# Tuning a minibinder against a ferritin-like protein

The target, a ferritin-like domain-containing protein from Paenibacillus: MTGQEITGISSEKYEKVHSYVEGLQRALMGELGAIDRYRNIWFGLPTGIYKDTVYGIILKELKHAAKYNYLITLNLR

The starting binder, a 70-residue miniprotein: MDKKLDGLLAKLKSLFKKSKKAKSKSELKKLVKKENSLMKKYFKKLFKTMKKSGVVDIDDDDFDFIDFFD

In silico complex, binder last:
Amino acid sequence: MTGQEITGISSEKYEKVHSYVEGLQRALMGELGAIDRYRNIWFGLPTGIYKDTVYGIILKELKHAAKYNYLITLNLR
Amino acid sequence: MDKKLDGLLAKLKSLFKKSKKAKSKSELKKLVKKENSLMKKYFKKLFKTMKKSGVVDIDDDDFDFIDFFD
Repeated sequence: MTGQEITGISSEKYEKVHSYVEGLQRALMGELGAIDRYRNIWFGLPTGIYKDTVYGIILKELKHAAKYNYLITLNLR
Repeated sequence: MDKKLDGLLAKLKSLFKKSKKAKSKSELKKLVKKENSLMKKYFKKLFKTMKKSGVVDIDDDDFDFIDFFD
């Protein structure tokens, strides 16, 4: 046991489930934050190549978010 | 700025906060189910807004990822 003794003991079983979910949820929140920033940028872009390009970026981030959520749900089934 | 999107994102952030404080796997499962429902709404609204605002021909296949939230 190290200096985080209580956390280490309490987390051996729960941390395995919780740290996977917590880490994946942190990644998912990061993706949502990026999507929020990119959609705000997207609204201000001219129609054509600029909007189309950023739309593609947003779509990829949405698919990343969906994959993180899939793993969270799988881990909690 | 879309106020509805902002509201849904704020609710999601609040639920993620609660998930970090969950005291049991059962509580965490309930929170994640609520998060999934709200994310599905957020993403559907986002696509609808972009289609309406962007004069972009959004392919229905672009929406296939939404099935991962069920």

The site is mostly helical. It offers hydrophobic side chains, including target L28, L32, W42, Y55, L59, L62 and L76, alongside polar Q25, R39 and N69. All structures and outcomes here are computed, with no experiment behind them.

Each variant makes replacements in the incumbent, the best binder so far.

## 1. L28I + Y42E

Binder L28, in helix 2, packs against target V21 and L76, while binder Y42 grazes target I35, D36 and R39. The pair is predicted to reduce affinity sharply. No reliable pose emerges, and neither replacement can be blamed alone.

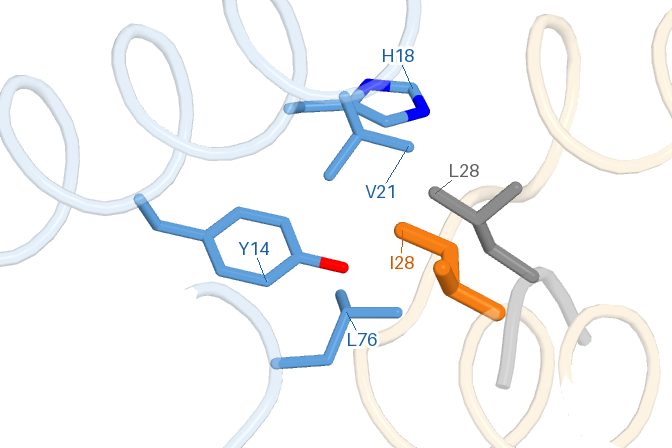
L28I near target V21 and L76, with the old side chain gray, the new one orange and target residues blue. The close-ups each come from a single predicted structure, whose polar contacts are dashed; the text follows the consensus of the predictions, so the two can differ.

## 2. M50K + G54E

Binder M50, in helix 2, rests on target W42, Y55 and I58; G54, in the following loop, has no lasting contact. This variant is computed to be far worse than the incumbent, with no convincing pose. A charge on that hydrophobic patch may be costly, though the replacements are not tested separately.

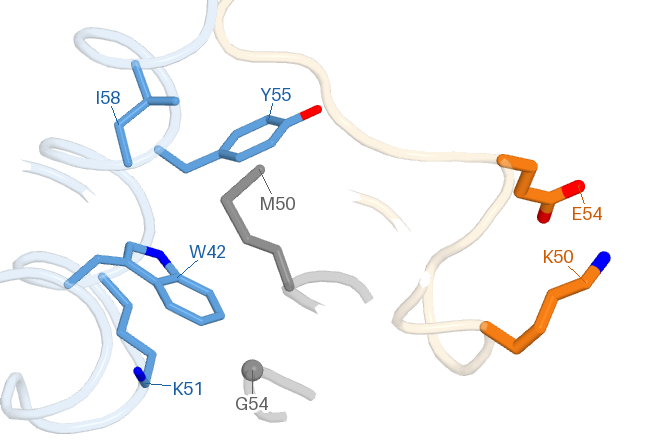
M50K + G54E laid onto the earlier pose, near target W42, K51, Y55 and I58.

## 3. F47M

Binder F47, in helix 2, sits against target Y55, L59 and L62. Our model suggests that F47M leaves recognition about the same. Methionine reaches the same partners, so an aromatic ring seems optional. F47 stays.

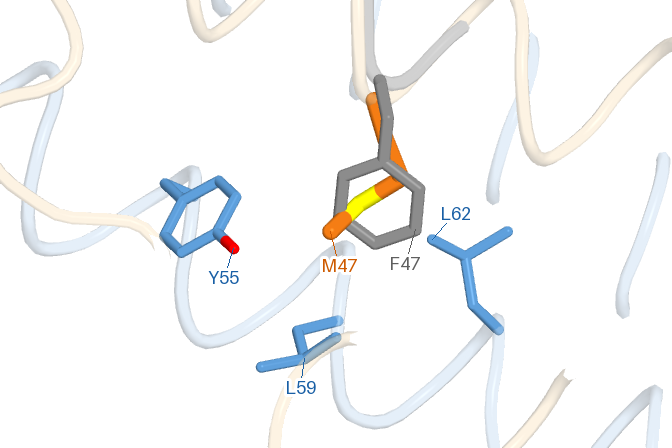
F47M beside target Y55, L59 and L62.

## 4. N36I

Binder N36, in helix 2, hydrogen-bonds to target N69. N36I is predicted to preserve affinity. Isoleucine packs against N69 instead, perhaps offsetting the lost bond. The incumbent stands.

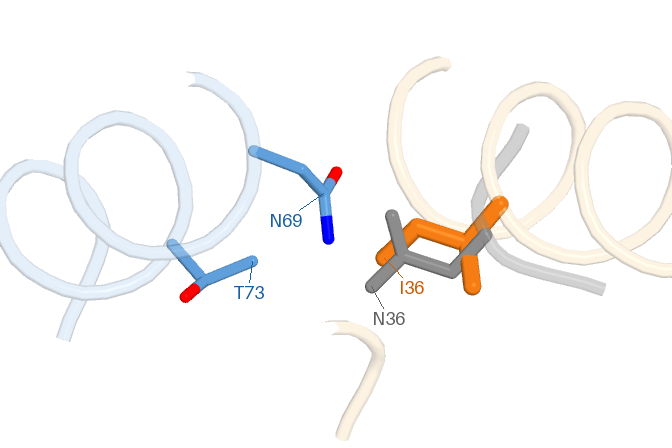
N36I beside target N69 and T73.

## 5. D2Y

Near the binder's N-terminus, D2 only brushes target R39. D2Y comes out worse in the prediction and is dropped. Tyrosine packs on target F43, but that may not repay removing a negative charge near the arginine.

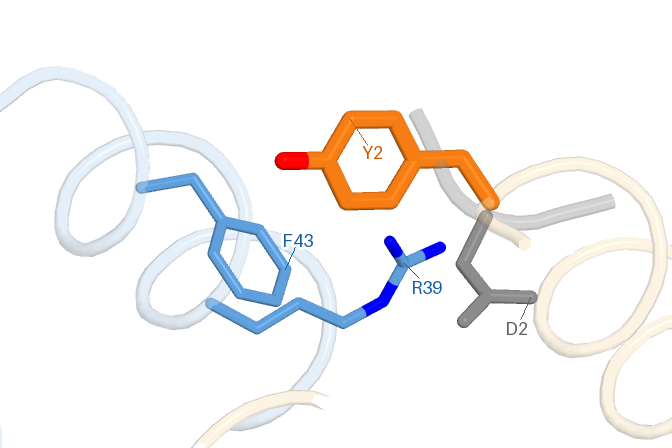
D2Y near target R39 and F43.

## 6. F65V

Binder F65, in helix 3, contacts target L59, L62, K63 and A66. Our model suggests that F65V enhances recognition, making it the incumbent. Valine retains only L62 and K63, and binder K29 loses its hydrogen bond to the target L76 backbone. These losses do not explain the gain; possibly a smaller residue seats the helix more easily.

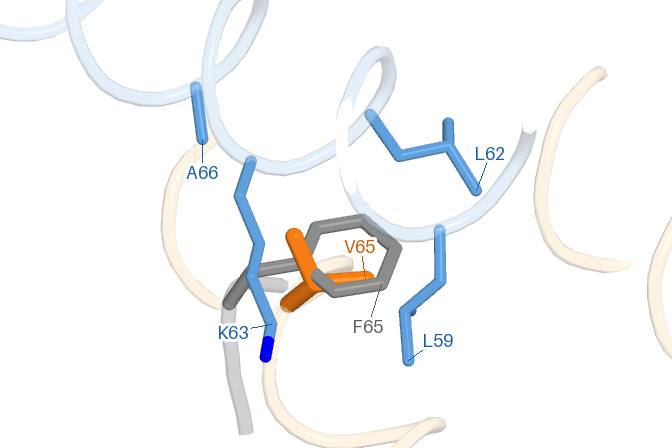
F65V among target L59, L62, K63 and A66.

## 7. F16Y

Binder F16, in helix 1, lies on target Q25, L28, M29 and L32. F16Y is predicted to reduce affinity and is set aside. Although binder K29 regains its bond, tyrosine packs on target Q25, R26 and M29, leaving both leucines. Its hydroxyl may draw the ring toward more polar surroundings.

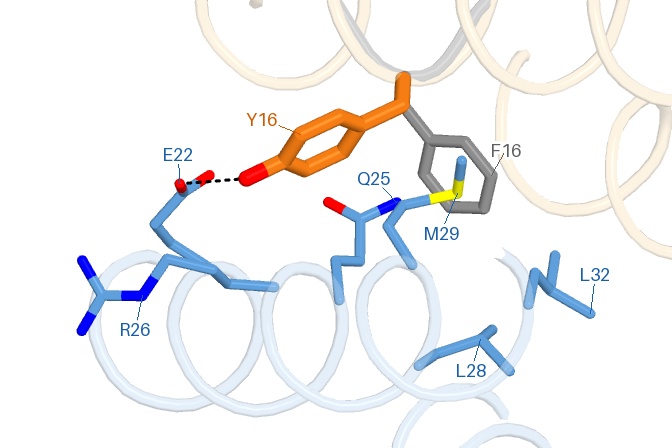
F16Y with target E22, Q25, R26, L28, M29 and L32.

## 8. K23R

Binder K23, in the loop between helices 1 and 2, has no persistent target contact. K23R is computed to match the incumbent. Arginine keeps the charge and finds no partner either, so lysine remains.

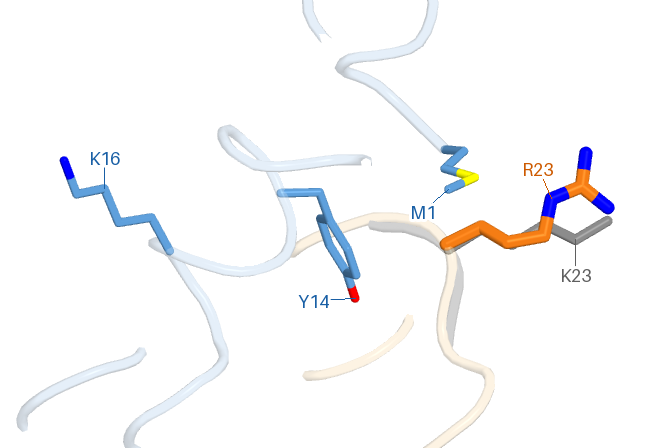
K23R with target M1, Y14 and K16.

## 9. Y42M + L46I

In helix 2, binder Y42 skims target I35, D36 and R39, and binder L46 packs on R39. Our model suggests that the pair severely hinders recognition, and it is discarded. Methionine has no stable contact, while isoleucine still meets R39. Binder F68 gains target Y70, but binder D6 loses its salt bridge to R39, and binder F16 and V65 lose target L32 and L62, respectively. Either replacement could be unsettling the wider interface.

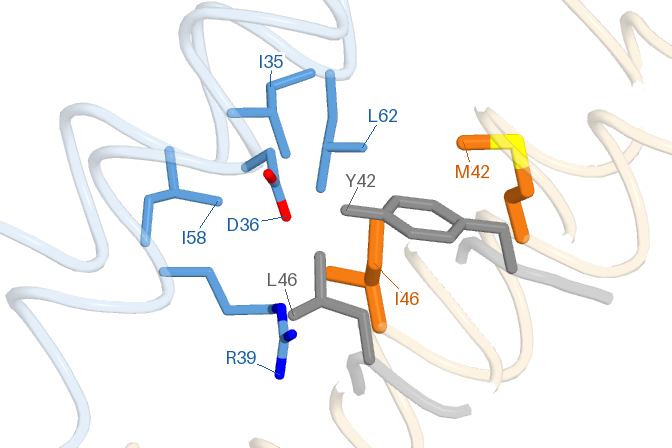
Y42M + L46I near target I35, D36, R39, I58 and L62.

## 10. V55Q

Binder V55, in the loop after helix 2, touches target W42. V55Q is predicted to enhance affinity and joins the incumbent. Glutamine packs on target K51; binder S53 leaves W42, and binder F69 gains target L62. A longer polar side chain may suit this charged edge.

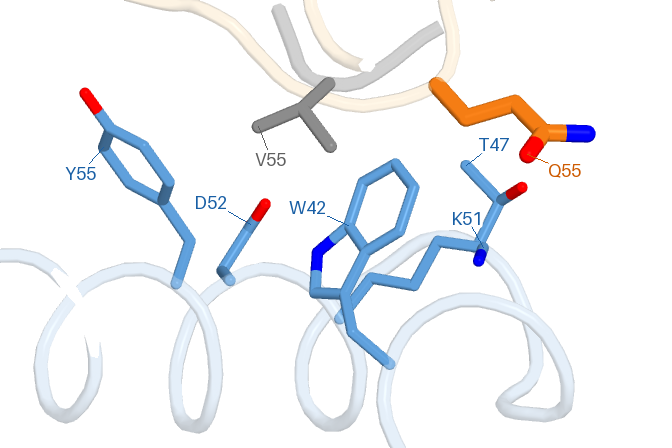
V55Q near target W42, T47, K51, D52 and Y55.

## 11. M1Q

The binder's first residue leans on target F43. The prediction rates M1Q level with the incumbent. Glutamine makes the same contact, suggesting a tolerant terminus, and M1 is retained.

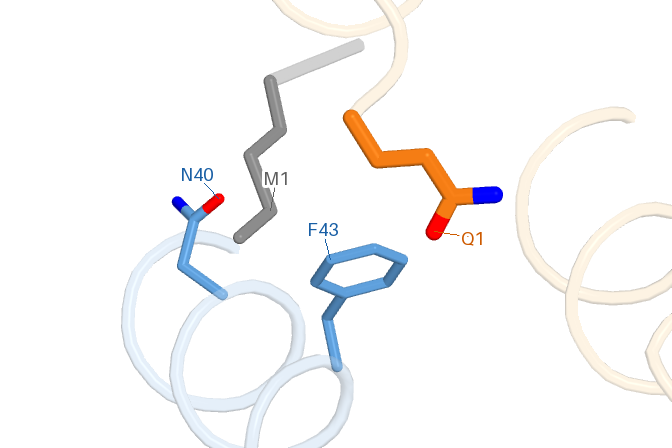
M1Q beside target N40 and F43.

## 12. E35R + F68M

Binder E35, in helix 2, hydrogen-bonds to target Q25. Binder F68, in helix 3, packs on target A66 and makes a backbone hydrogen bond to N69. Our model suggests that the pair improves recognition, so both carry forward.

Arginine keeps the Q25 bond, and methionine keeps only A66. Binder K25 gains packing on target E15 and a hydrogen bond to the N75 backbone, while binder L28 trades target V21 for V17. Binder F16 and V32 lose target Q25 and I72, respectively. This reseating may explain the gain, which cannot be assigned to either replacement.

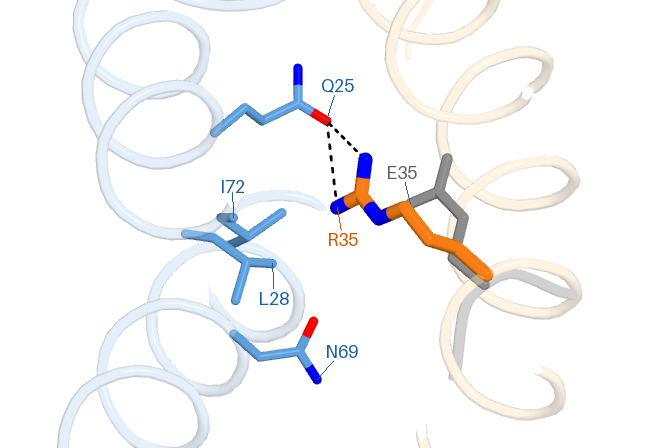
E35R near target Q25, L28, N69 and I72.

## 13. Q55S

Binder Q55 rests against target K51. Q55S is predicted to weaken binding, so glutamine stays. Serine keeps K51, adds target W42 and hydrogen-bonds to target T47, but binder F47 loses target Y55. Drawing the loop in may disturb more valuable packing nearby.

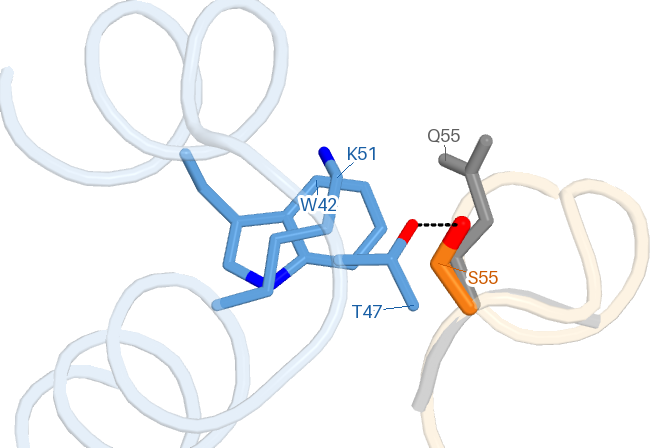
Q55S beside target W42, T47 and K51.

## 14. S37K

Binder S37, in helix 2, has no regular target partner. S37K is computed to be equivalent and is not kept. Lysine has no partner either, which likely explains the tie, though binder M1 picks up target F43.

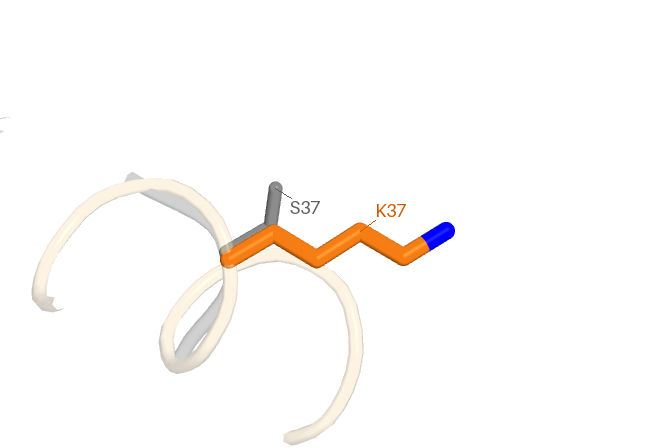
S37K, with no target residue close enough to draw.

## 15. F16Y

In the present incumbent, binder F16 packs on target L28, M29 and L32. Our model suggests that F16Y has little effect on recognition here, and F16 stays. Tyrosine again leaves the leucines, packing on target E22, Q25, R26 and M29, but now hydrogen-bonds to E22. Amid other shifts, binder S19 bonds to target Q25 and binder R35 covers target L28. These additions may supply compensation missing in variant 7.

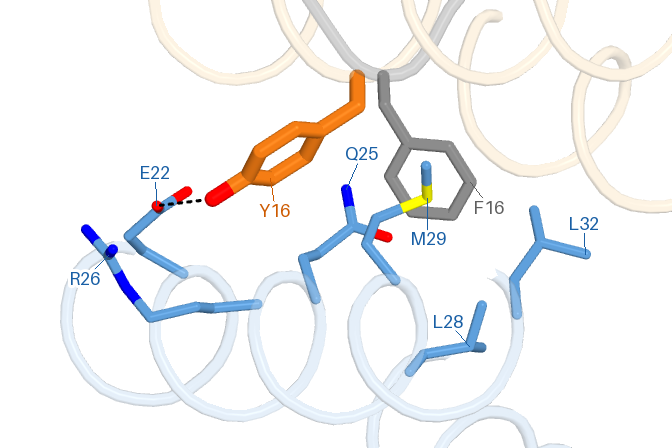
F16Y with target E22, Q25, R26, L28, M29 and L32.

## 16. L46M

Binder L46 now contacts target R39 and F43. L46M is predicted to leave affinity essentially unchanged and is not adopted. Methionine packs on target I35, R39 and I58. Binder Y42 bonds to target D36 and binder M50 reaches R39, while binder F47 loses target L59, so gains and losses plausibly cancel.

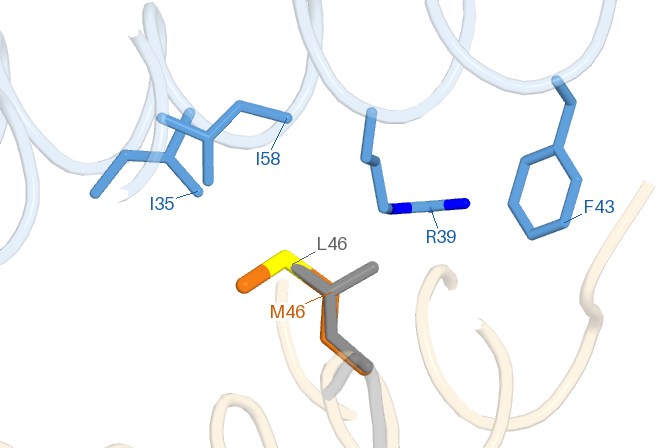
L46M among target I35, R39, F43 and I58.

## What this target wants

The best design is variant 12, carrying E35R + V55Q + F65V + F68M: MDKKLDGLLAKLKSLFKKSKKAKSKSELKKLVKKRNSLMKKYFKKLFKTMKKSGQVDIDDDDFDVIDMFD

It is predicted to bind far better than the start, with a confidently modelled interface.

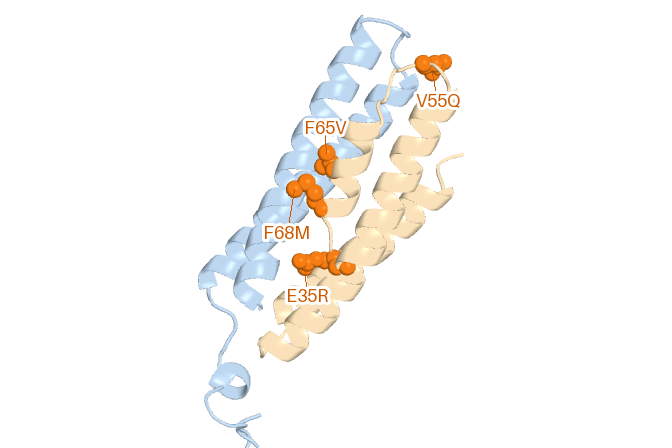
The final complex, target pale blue and binder pale orange, with changed side chains as orange spheres.

The predictions favor a long hydrophobic face. Binder F16 and M39 cover target L28 and L32; binder F43, F47 and F69 meet target L62; binder M50 and V56 cover target W42 and Y55; and binder L28 and V32 hold target L76. Methionine can substitute at binder 46 or 47, and valine beats phenylalanine at 65.

Polar contacts border this face: binder D6 and Y42 with target R39, binder K25 with target E15, and binder R35 with target Q25. Glutamine is favored over valine or serine at binder 55, while R35 and M68 are supported only together. Binder positions 1, 23, 36 and 37 tolerate the replacements tried.

The predictions argue against tyrosine at binder 2, find no benefit from it at 16, and strongly disfavor M50K + G54E and both pairs that replace Y42. Extra contacts alone are a poor guide, since what shifts elsewhere may matter as much.